Designing a nanobody against a fibronectin type-III domain-containing protein

The chemical problem here is how to fit a binder against a strongly positive surface that also has hydrophobic parts. The target, a fibronectin type-III domain-containing protein from Actinomycetota, presents strands and a loop rich in arginine and lysine, interspersed with valine, isoleucine and glycine. All structures and effects on binding described here come from computation, with no experiment behind them.

Target sequence: MSHAAAPGGSSCTTTGATGCTITGLVNGTTYTVTVTATNTVGTSAPSDPSNPVTPSAPSPGPQPSAKKVQKPRDVRGKPPVRIKVAGTTVLTGRNALTNADQRIRTGVQVRIKGTRAQGEVRYYRIIRGPKGKVSIRTYGRPGLKVILVQSAPATDAYKPYRLRTVYVNGAKR

Starting nanobody: QVQLVESGGGLVQAGGSLRLSCAASGFTVSDFYMYWYRQAPGKEREWVAAIDSDDGETEYADSVKGRFTISRDNAKNTVYLQMNSLKPEDTAVYYCYVNIDGKYWGQGTQVTVSA

Predicted starting complex, target first:
Amino acid sequence: MSHAAAPGGSSCTTTGATGCTITGLVNGTTYTVTVTATNTVGTSAPSDPSNPVTPSAPSPGPQPSAKKVQKPRDVRGKPPVRIKVAGTTVLTGRNALTNADQRIRTGVQVRIKGTRAQGEVRYYRIIRGPKGKVSIRTYGRPGLKVILVQSAPATDAYKPYRLRTVYVNGAKR
Amino acid sequence: QVQLVESGGGLVQAGGSLRLSCAASGFTVSDFYMYWYRQAPGKEREWVAAIDSDDGETEYADSVKGRFTISRDNAKNTVYLQMNSLKPEDTAVYYCYVNIDGKYWGQGTQVTVSA
């Protein structure tokens, strides 16, 4: 089976399948499509032309080739310079948004070298407050490794935002 | 939304091998430590293995060390547990786990090792 677009002579052909994709069409050019079928006897007459179609001629919206860099709007979305060895440190501030008006999602893991202390509250606590605020309370245990991942989804105009920051004994690694 | 889906469990004879998979969505597996746990009938859930987010450093419970291997495929966002030299005492439901902005468990996959 063969599908042919006019003008321009682009076509595609299948054997046994009911459809195929025509490539090489020019955006902004209006085409019609006709179909022929071929067997051992011969080739059919072309079908009536399809309704006109204009590839990639949507409304005059922006050209989609490059999306903007998404980043925190202000300091509330930026990771801290360091984490207190003992005390409370804000990891993501209240109402932290990106320049694409996306809320910053905050993932946190804590590891202690030489232990399997997952979720142990005697060494640290993660405190999740209203409006997306996230803090860590630490109690002076040496060897803490904190993995902070701040993210926001892509939008039509922006690439996704993702930043991973690792702290060892409170200092960025 | 974060989801973890385990697969690959089944019935296997002692000495055999089995590979478990944990397909993750809603986060990137290479950003965080990922874990396998198991729970045998009548026992508490126990940790089995972990894989580091950056360098792929692995950790194992003593009972499985040398027999089990945790790994990941970042392109598929999937974590694996290769289980070799299986013993009847490895019979359990196996769970994939991550704790990031909450505790997330998969549904579990049954592994049964017959004598």

Numbering runs sequentially along each chain, without an antibody scheme. Each mutant is made from the best design so far, the working design, and compared with it. All replacements are in the binder.

F32→S, in CDR1, is predicted to weaken binding greatly. The phenylalanine lies against the target's G107, Q109 and V149, and with serine no reliable bound structure emerges. Glycine leaves room for a ring to approach the strand, and a small polar side chain probably cannot fill that space.

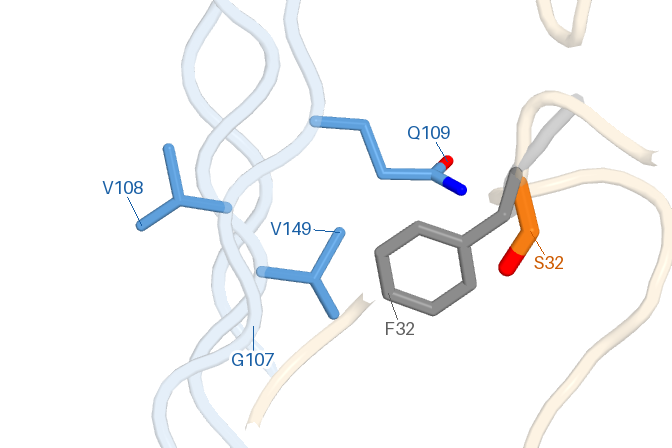
F32→S near the target's G107, V108, Q109 and V149, with the old side chain gray, the new one orange and target residues blue. Dashes in these pictures mark polar contacts in a single prediction; the description keeps to bonds found in a majority of the models.

According to the prediction, S53→Y in CDR2 makes the binder worse at holding the target. Serine hydrogen-bonds to the target's R164, whereas tyrosine rests on K145, I147, R164 and V166. The binder shifts and gains some contacts, but its D52 loses a salt bridge to K145, and its D31 and I100 each lose a backbone hydrogen bond. The ring may be too bulky for the original fit.

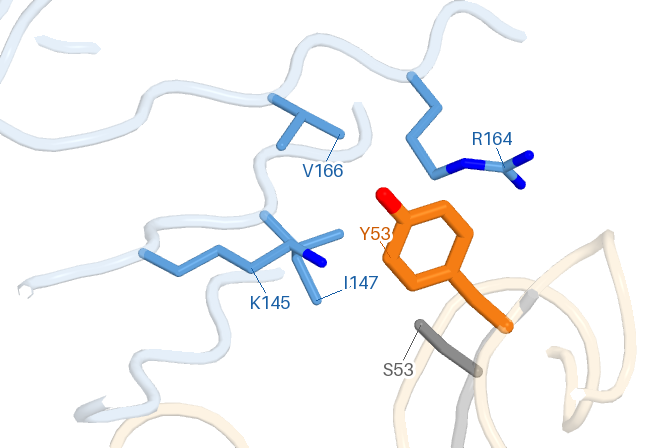
S53→Y near the target's K145, I147, R164 and V166.

The mutant combining D52→Y in CDR2 with I100→L in CDR3 is expected to bind about as strongly as the working design. Position 52 trades its salt bridge with the target's K145 for packing on R111. Leucine keeps isoleucine's backbone hydrogen bond to the target's R128 but loses the one to V108. The binder's D54 also switches from R164 to R111, so gains and losses may cancel.

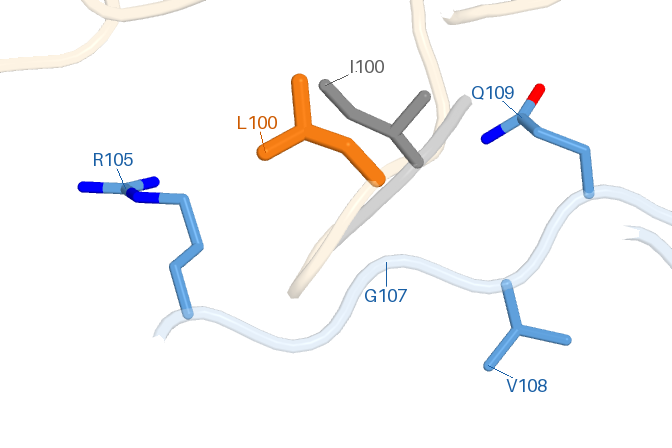
I100→L near the target's R105, G107, V108 and Q109.

With S53→T and the CDR3 replacement V98→L introduced, predicted affinity holds roughly steady. Threonine retains a hydroxyl and the hydrogen bond to the target's R164, while position 98 only grazes Q109 either way. The binder shifts, its I100 loses both backbone bonds, and its D101 moves from the target's R105 to R128. The contacts do not make clear why this costs so little.

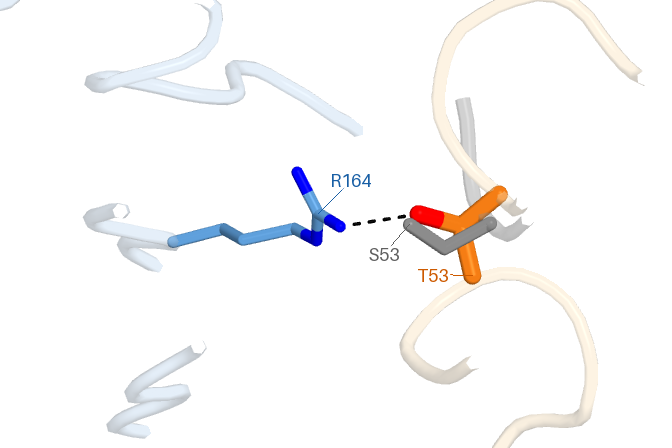
S53→T near the target's R164, with the old binder laid onto the new pose.

It would seem that Y33→E in CDR1 leaves computed affinity lower. Tyrosine packs against the target's Q109, R111 and I147 and hydrogen-bonds to K145. Glutamate keeps the backbone bond to Q109 and the packing on R111, and forms salt bridges with R111 and R116. Those apparently do not repay the loss of the ring's broad contact, even on so positive a surface.

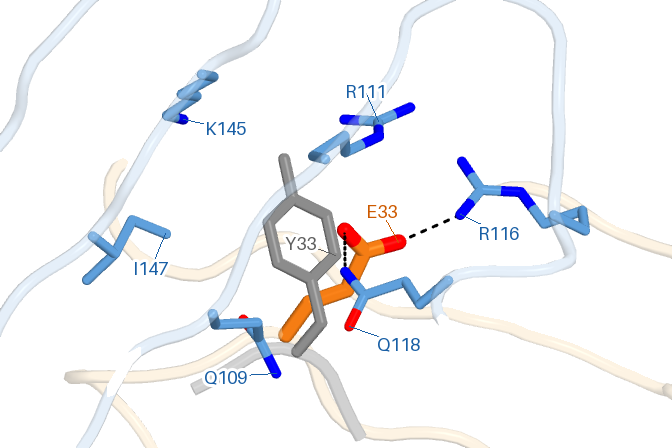
Y33→E near the target's Q109, R111, R116, K145 and I147.

I100→V sharply weakens predicted binding. Isoleucine makes backbone hydrogen bonds to the target's V108 and R128, but the valine mutant yields no dependable pose. Valine has the same backbone groups, so the contacts do not explain the drop. Perhaps side-chain bulk helps seat the loop.

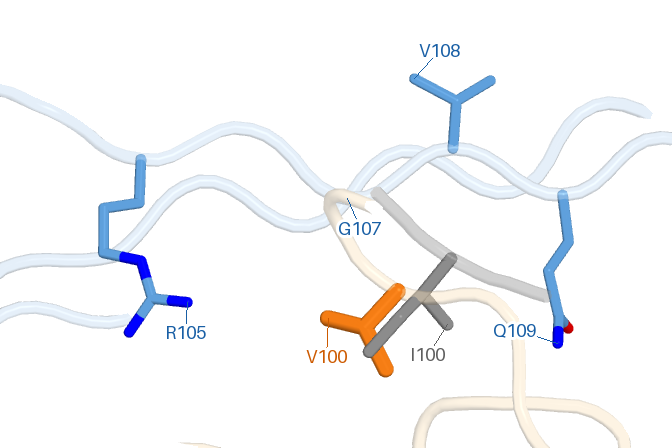
I100→V near the target's R105, G107, V108 and Q109.

In the model, D54→Q in CDR2 makes the binder no better or worse at holding the target. A salt bridge to the target's R164 gives way to packing against the same arginine. This charge looks dispensable here, possibly because water competes for an exposed ion pair.

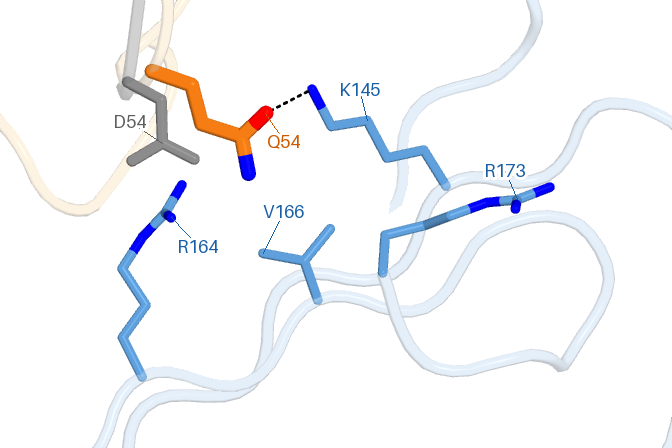
D54→Q near the target's K145, R164, V166 and R173.

The mutant carrying F32→W and I100→F is predicted to bind more strongly, and it becomes the working design. Tryptophan keeps the contacts with the target's G107, Q109 and V149 and extends to V108 and I147. Phenylalanine at 100 preserves both backbone bonds and adds packing on G107. The binder's N99 also gains a hydrogen bond to Q109, and its Y33 now leans on K145. Larger rings plausibly cover the uncharged patch better, though this mutant cannot apportion the credit.

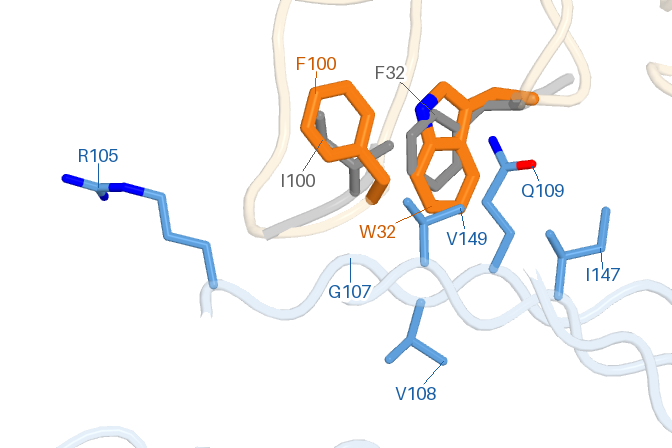
F32→W and I100→F near the target's G107, V108, Q109, I147 and V149.

With D31→S in CDR1, modelled affinity falls. Aspartate packs against the target's V149 and R164, forms a salt bridge with R162, and makes a backbone hydrogen bond to R164. Serine manages only a hydrogen bond to R162, and the binder's Y33 comes away from K145. A hydroxyl seems a poor substitute for a carboxylate beside two arginines.

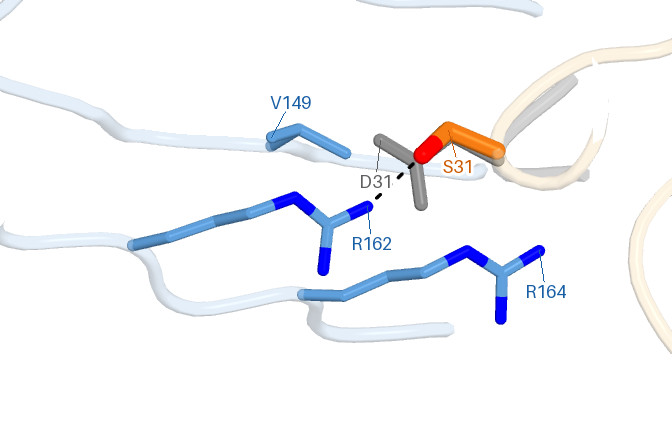
D31→S near the target's V149, R162 and R164.

D31→Q together with E57→D in CDR2 appears to leave predicted affinity lower. Glutamine touches the target's R162 and keeps the backbone bond to R164, but lacks the salt bridge and the V149 contact. Position 57 goes from brushing the target's K113 to having no stable partner. Position 31 is the likelier cause, since it gives up much more.

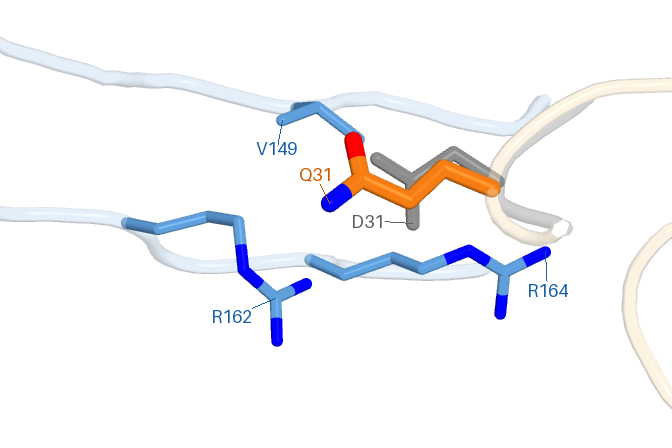
D31→Q near the target's V149, R162 and R164.

Pairing D31→E with D54→Q greatly weakens binding in the prediction. Glutamate keeps the salt bridge to the target's R162 but loses the V149 and R164 contacts. In this working design, D54 pairs with the target's K145, R164 and R173, and glutamine merely rests on R164. The replacement tolerated earlier may therefore cost more now, especially with both positions loosening their hold on R164.

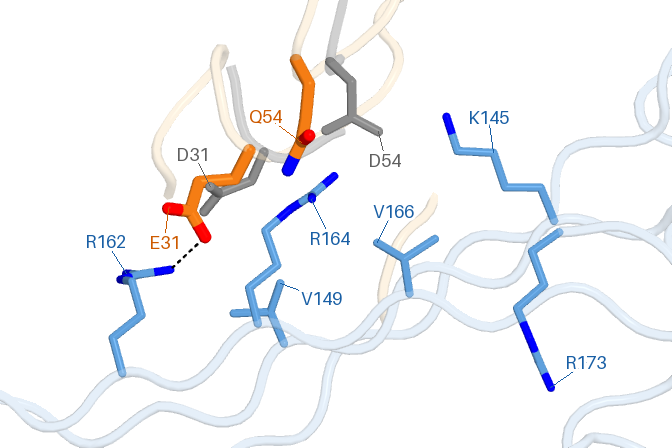
D31→E and D54→Q near the target's K145, V149, R162, R164 and R173.

The calculation has D31→E with D101→M in CDR3 making the binder worse at holding the target. Glutamate retains the R162 salt bridge and the R164 backbone bond, but no longer packs on V149 or R164. The binder's D101, now only skimming the target's T106, G107 and R128, becomes a methionine lying against R105. Either replacement could be responsible, but every substitute at 31 loses V149, suggesting that aspartate's length matters alongside its charge.

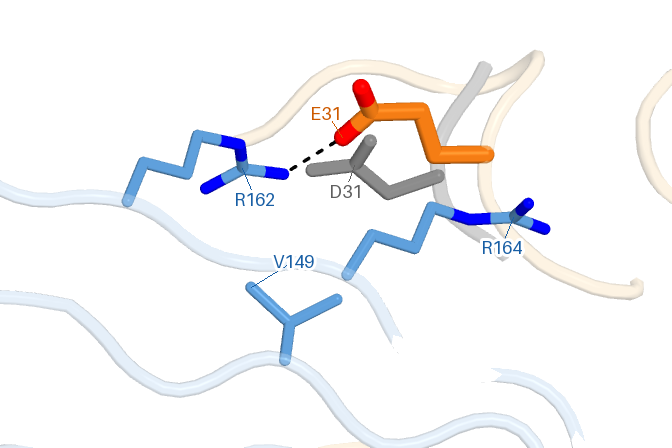
D31→E near the target's V149, R162 and R164.

The mutant with Y33→R and S53→I is expected to bind more weakly than the working design. Arginine keeps the backbone bond to the target's Q109 and reaches E120 for a salt bridge, but gives up the ring's packing and puts a positive charge beside R111. Isoleucine exchanges the hydrogen bond to R164 for contact with I147, and the binder's W32 loses that residue. Repulsion and lost packing are plausible causes, although neither replacement is isolated.

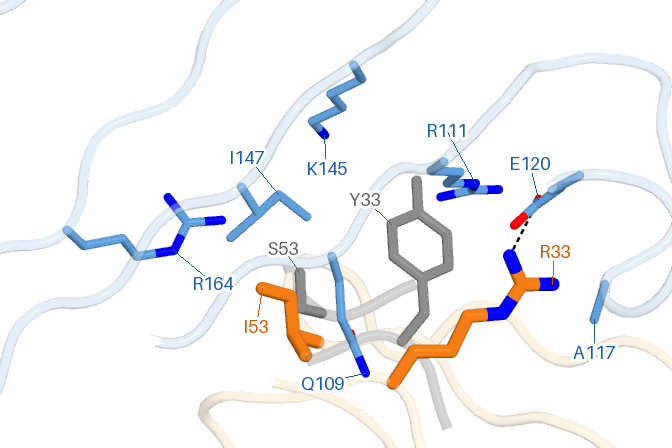
Y33→R and S53→I near the target's Q109, R111, E120, K145, I147 and R164.

With Y35→T in CDR1, computed affinity rises, and this mutant is carried forward. Tyrosine lies against the target's Q118, while threonine has no lasting target contact. The binder's D52 gains a salt bridge to R111 and its N99 a backbone bond to Q109, although Y33 loses its K145 and I147 contacts. These changes do not clearly explain the gain. The smaller residue may let its neighbors settle differently.

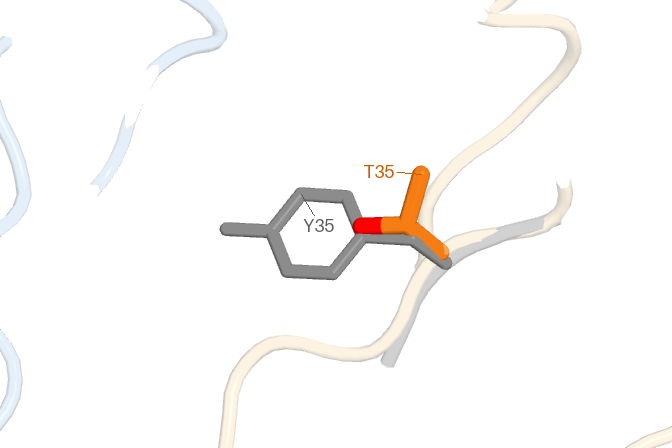
Y35→T, with the old binder laid onto the new pose and no target residue close enough to draw.

S53→P would seem to leave predicted affinity higher, giving a new working design. Proline gives up serine's hydrogen bond to the target's R164 and sits against I147. The binder's Y33 regains packing on K145 and I147, and N99 adds a hydrogen bond to Q109, while D52 loses R111. Tyrosine and isoleucine at 53 also reach I147, so that contact alone is unlikely to be the explanation. Proline's compact shape and restricted backbone may hold CDR2 in a suitable conformation.

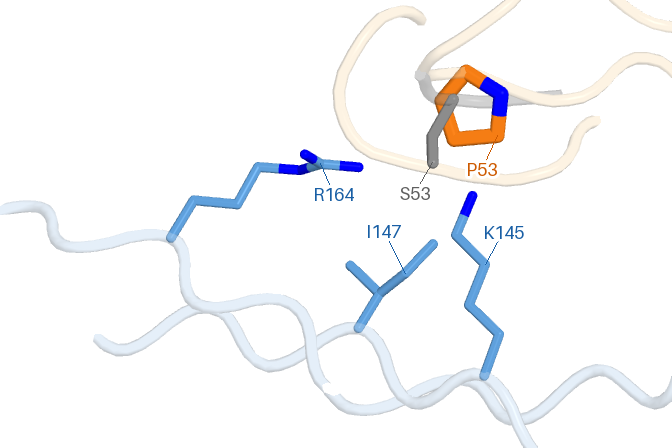
S53→P near the target's K145, I147 and R164.

F100→L weakens modelled binding. Leucine keeps the backbone bonds to the target's V108 and R128 but loses the packing on G107, and the binder's N99 drops a hydrogen bond to Q109. This single replacement suggests that the ring itself contributes, probably by lying flat over the glycine.

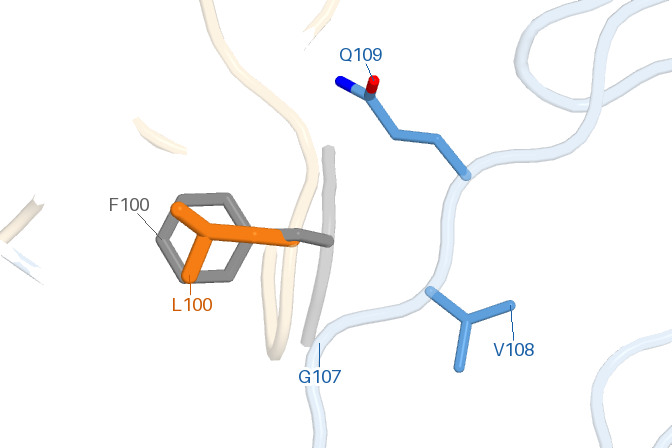
F100→L near the target's G107, V108 and Q109.

The best design overall carries F32→W, Y35→T, S53→P and I100→F. It is predicted to bind far better than the starting nanobody, with a confidently modelled interface.

Final sequence: QVQLVESGGGLVQAGGSLRLSCAASGFTVSDWYMTWYRQAPGKEREWVAAIDPDDGETEYADSVKGRFTISRDNAKNTVYLQMNSLKPEDTAVYYCYVNFDGKYWGQGTQVTVSA

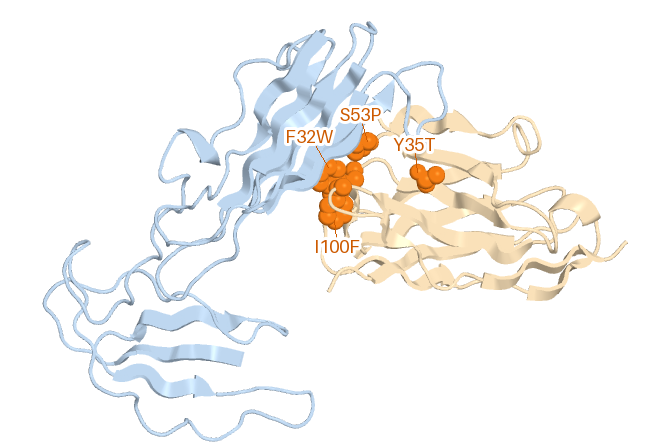
The whole final complex, with the target pale blue, the binder pale orange and side chains that differ from the start as orange spheres.

For this target, the predictions favor an aromatic center with acidic residues around it. The binder's W32 and F100 cover the target strand around G107, with W32 extending to I147 and V149. The binder's Y33 spans R111, K145 and I147, and backbone bonds from positions 33, 99 and 100 secure Q109, V108 and R128. Position 31 favors aspartate, facing the target's R162 and R164. The binder's D52, D54 and D101 pair with K145, R164 and R105, though D52 and D54 are each replaceable in at least one context. Proline suits position 53, and threonine does better than tyrosine at 35.

The predictions argue against shrinking 32 or 100, trading the ring at 33 for a charge, placing a bulky aromatic at 53, or replacing D31, even with glutamate. An extra salt bridge does not appear worth giving up close packing on this surface.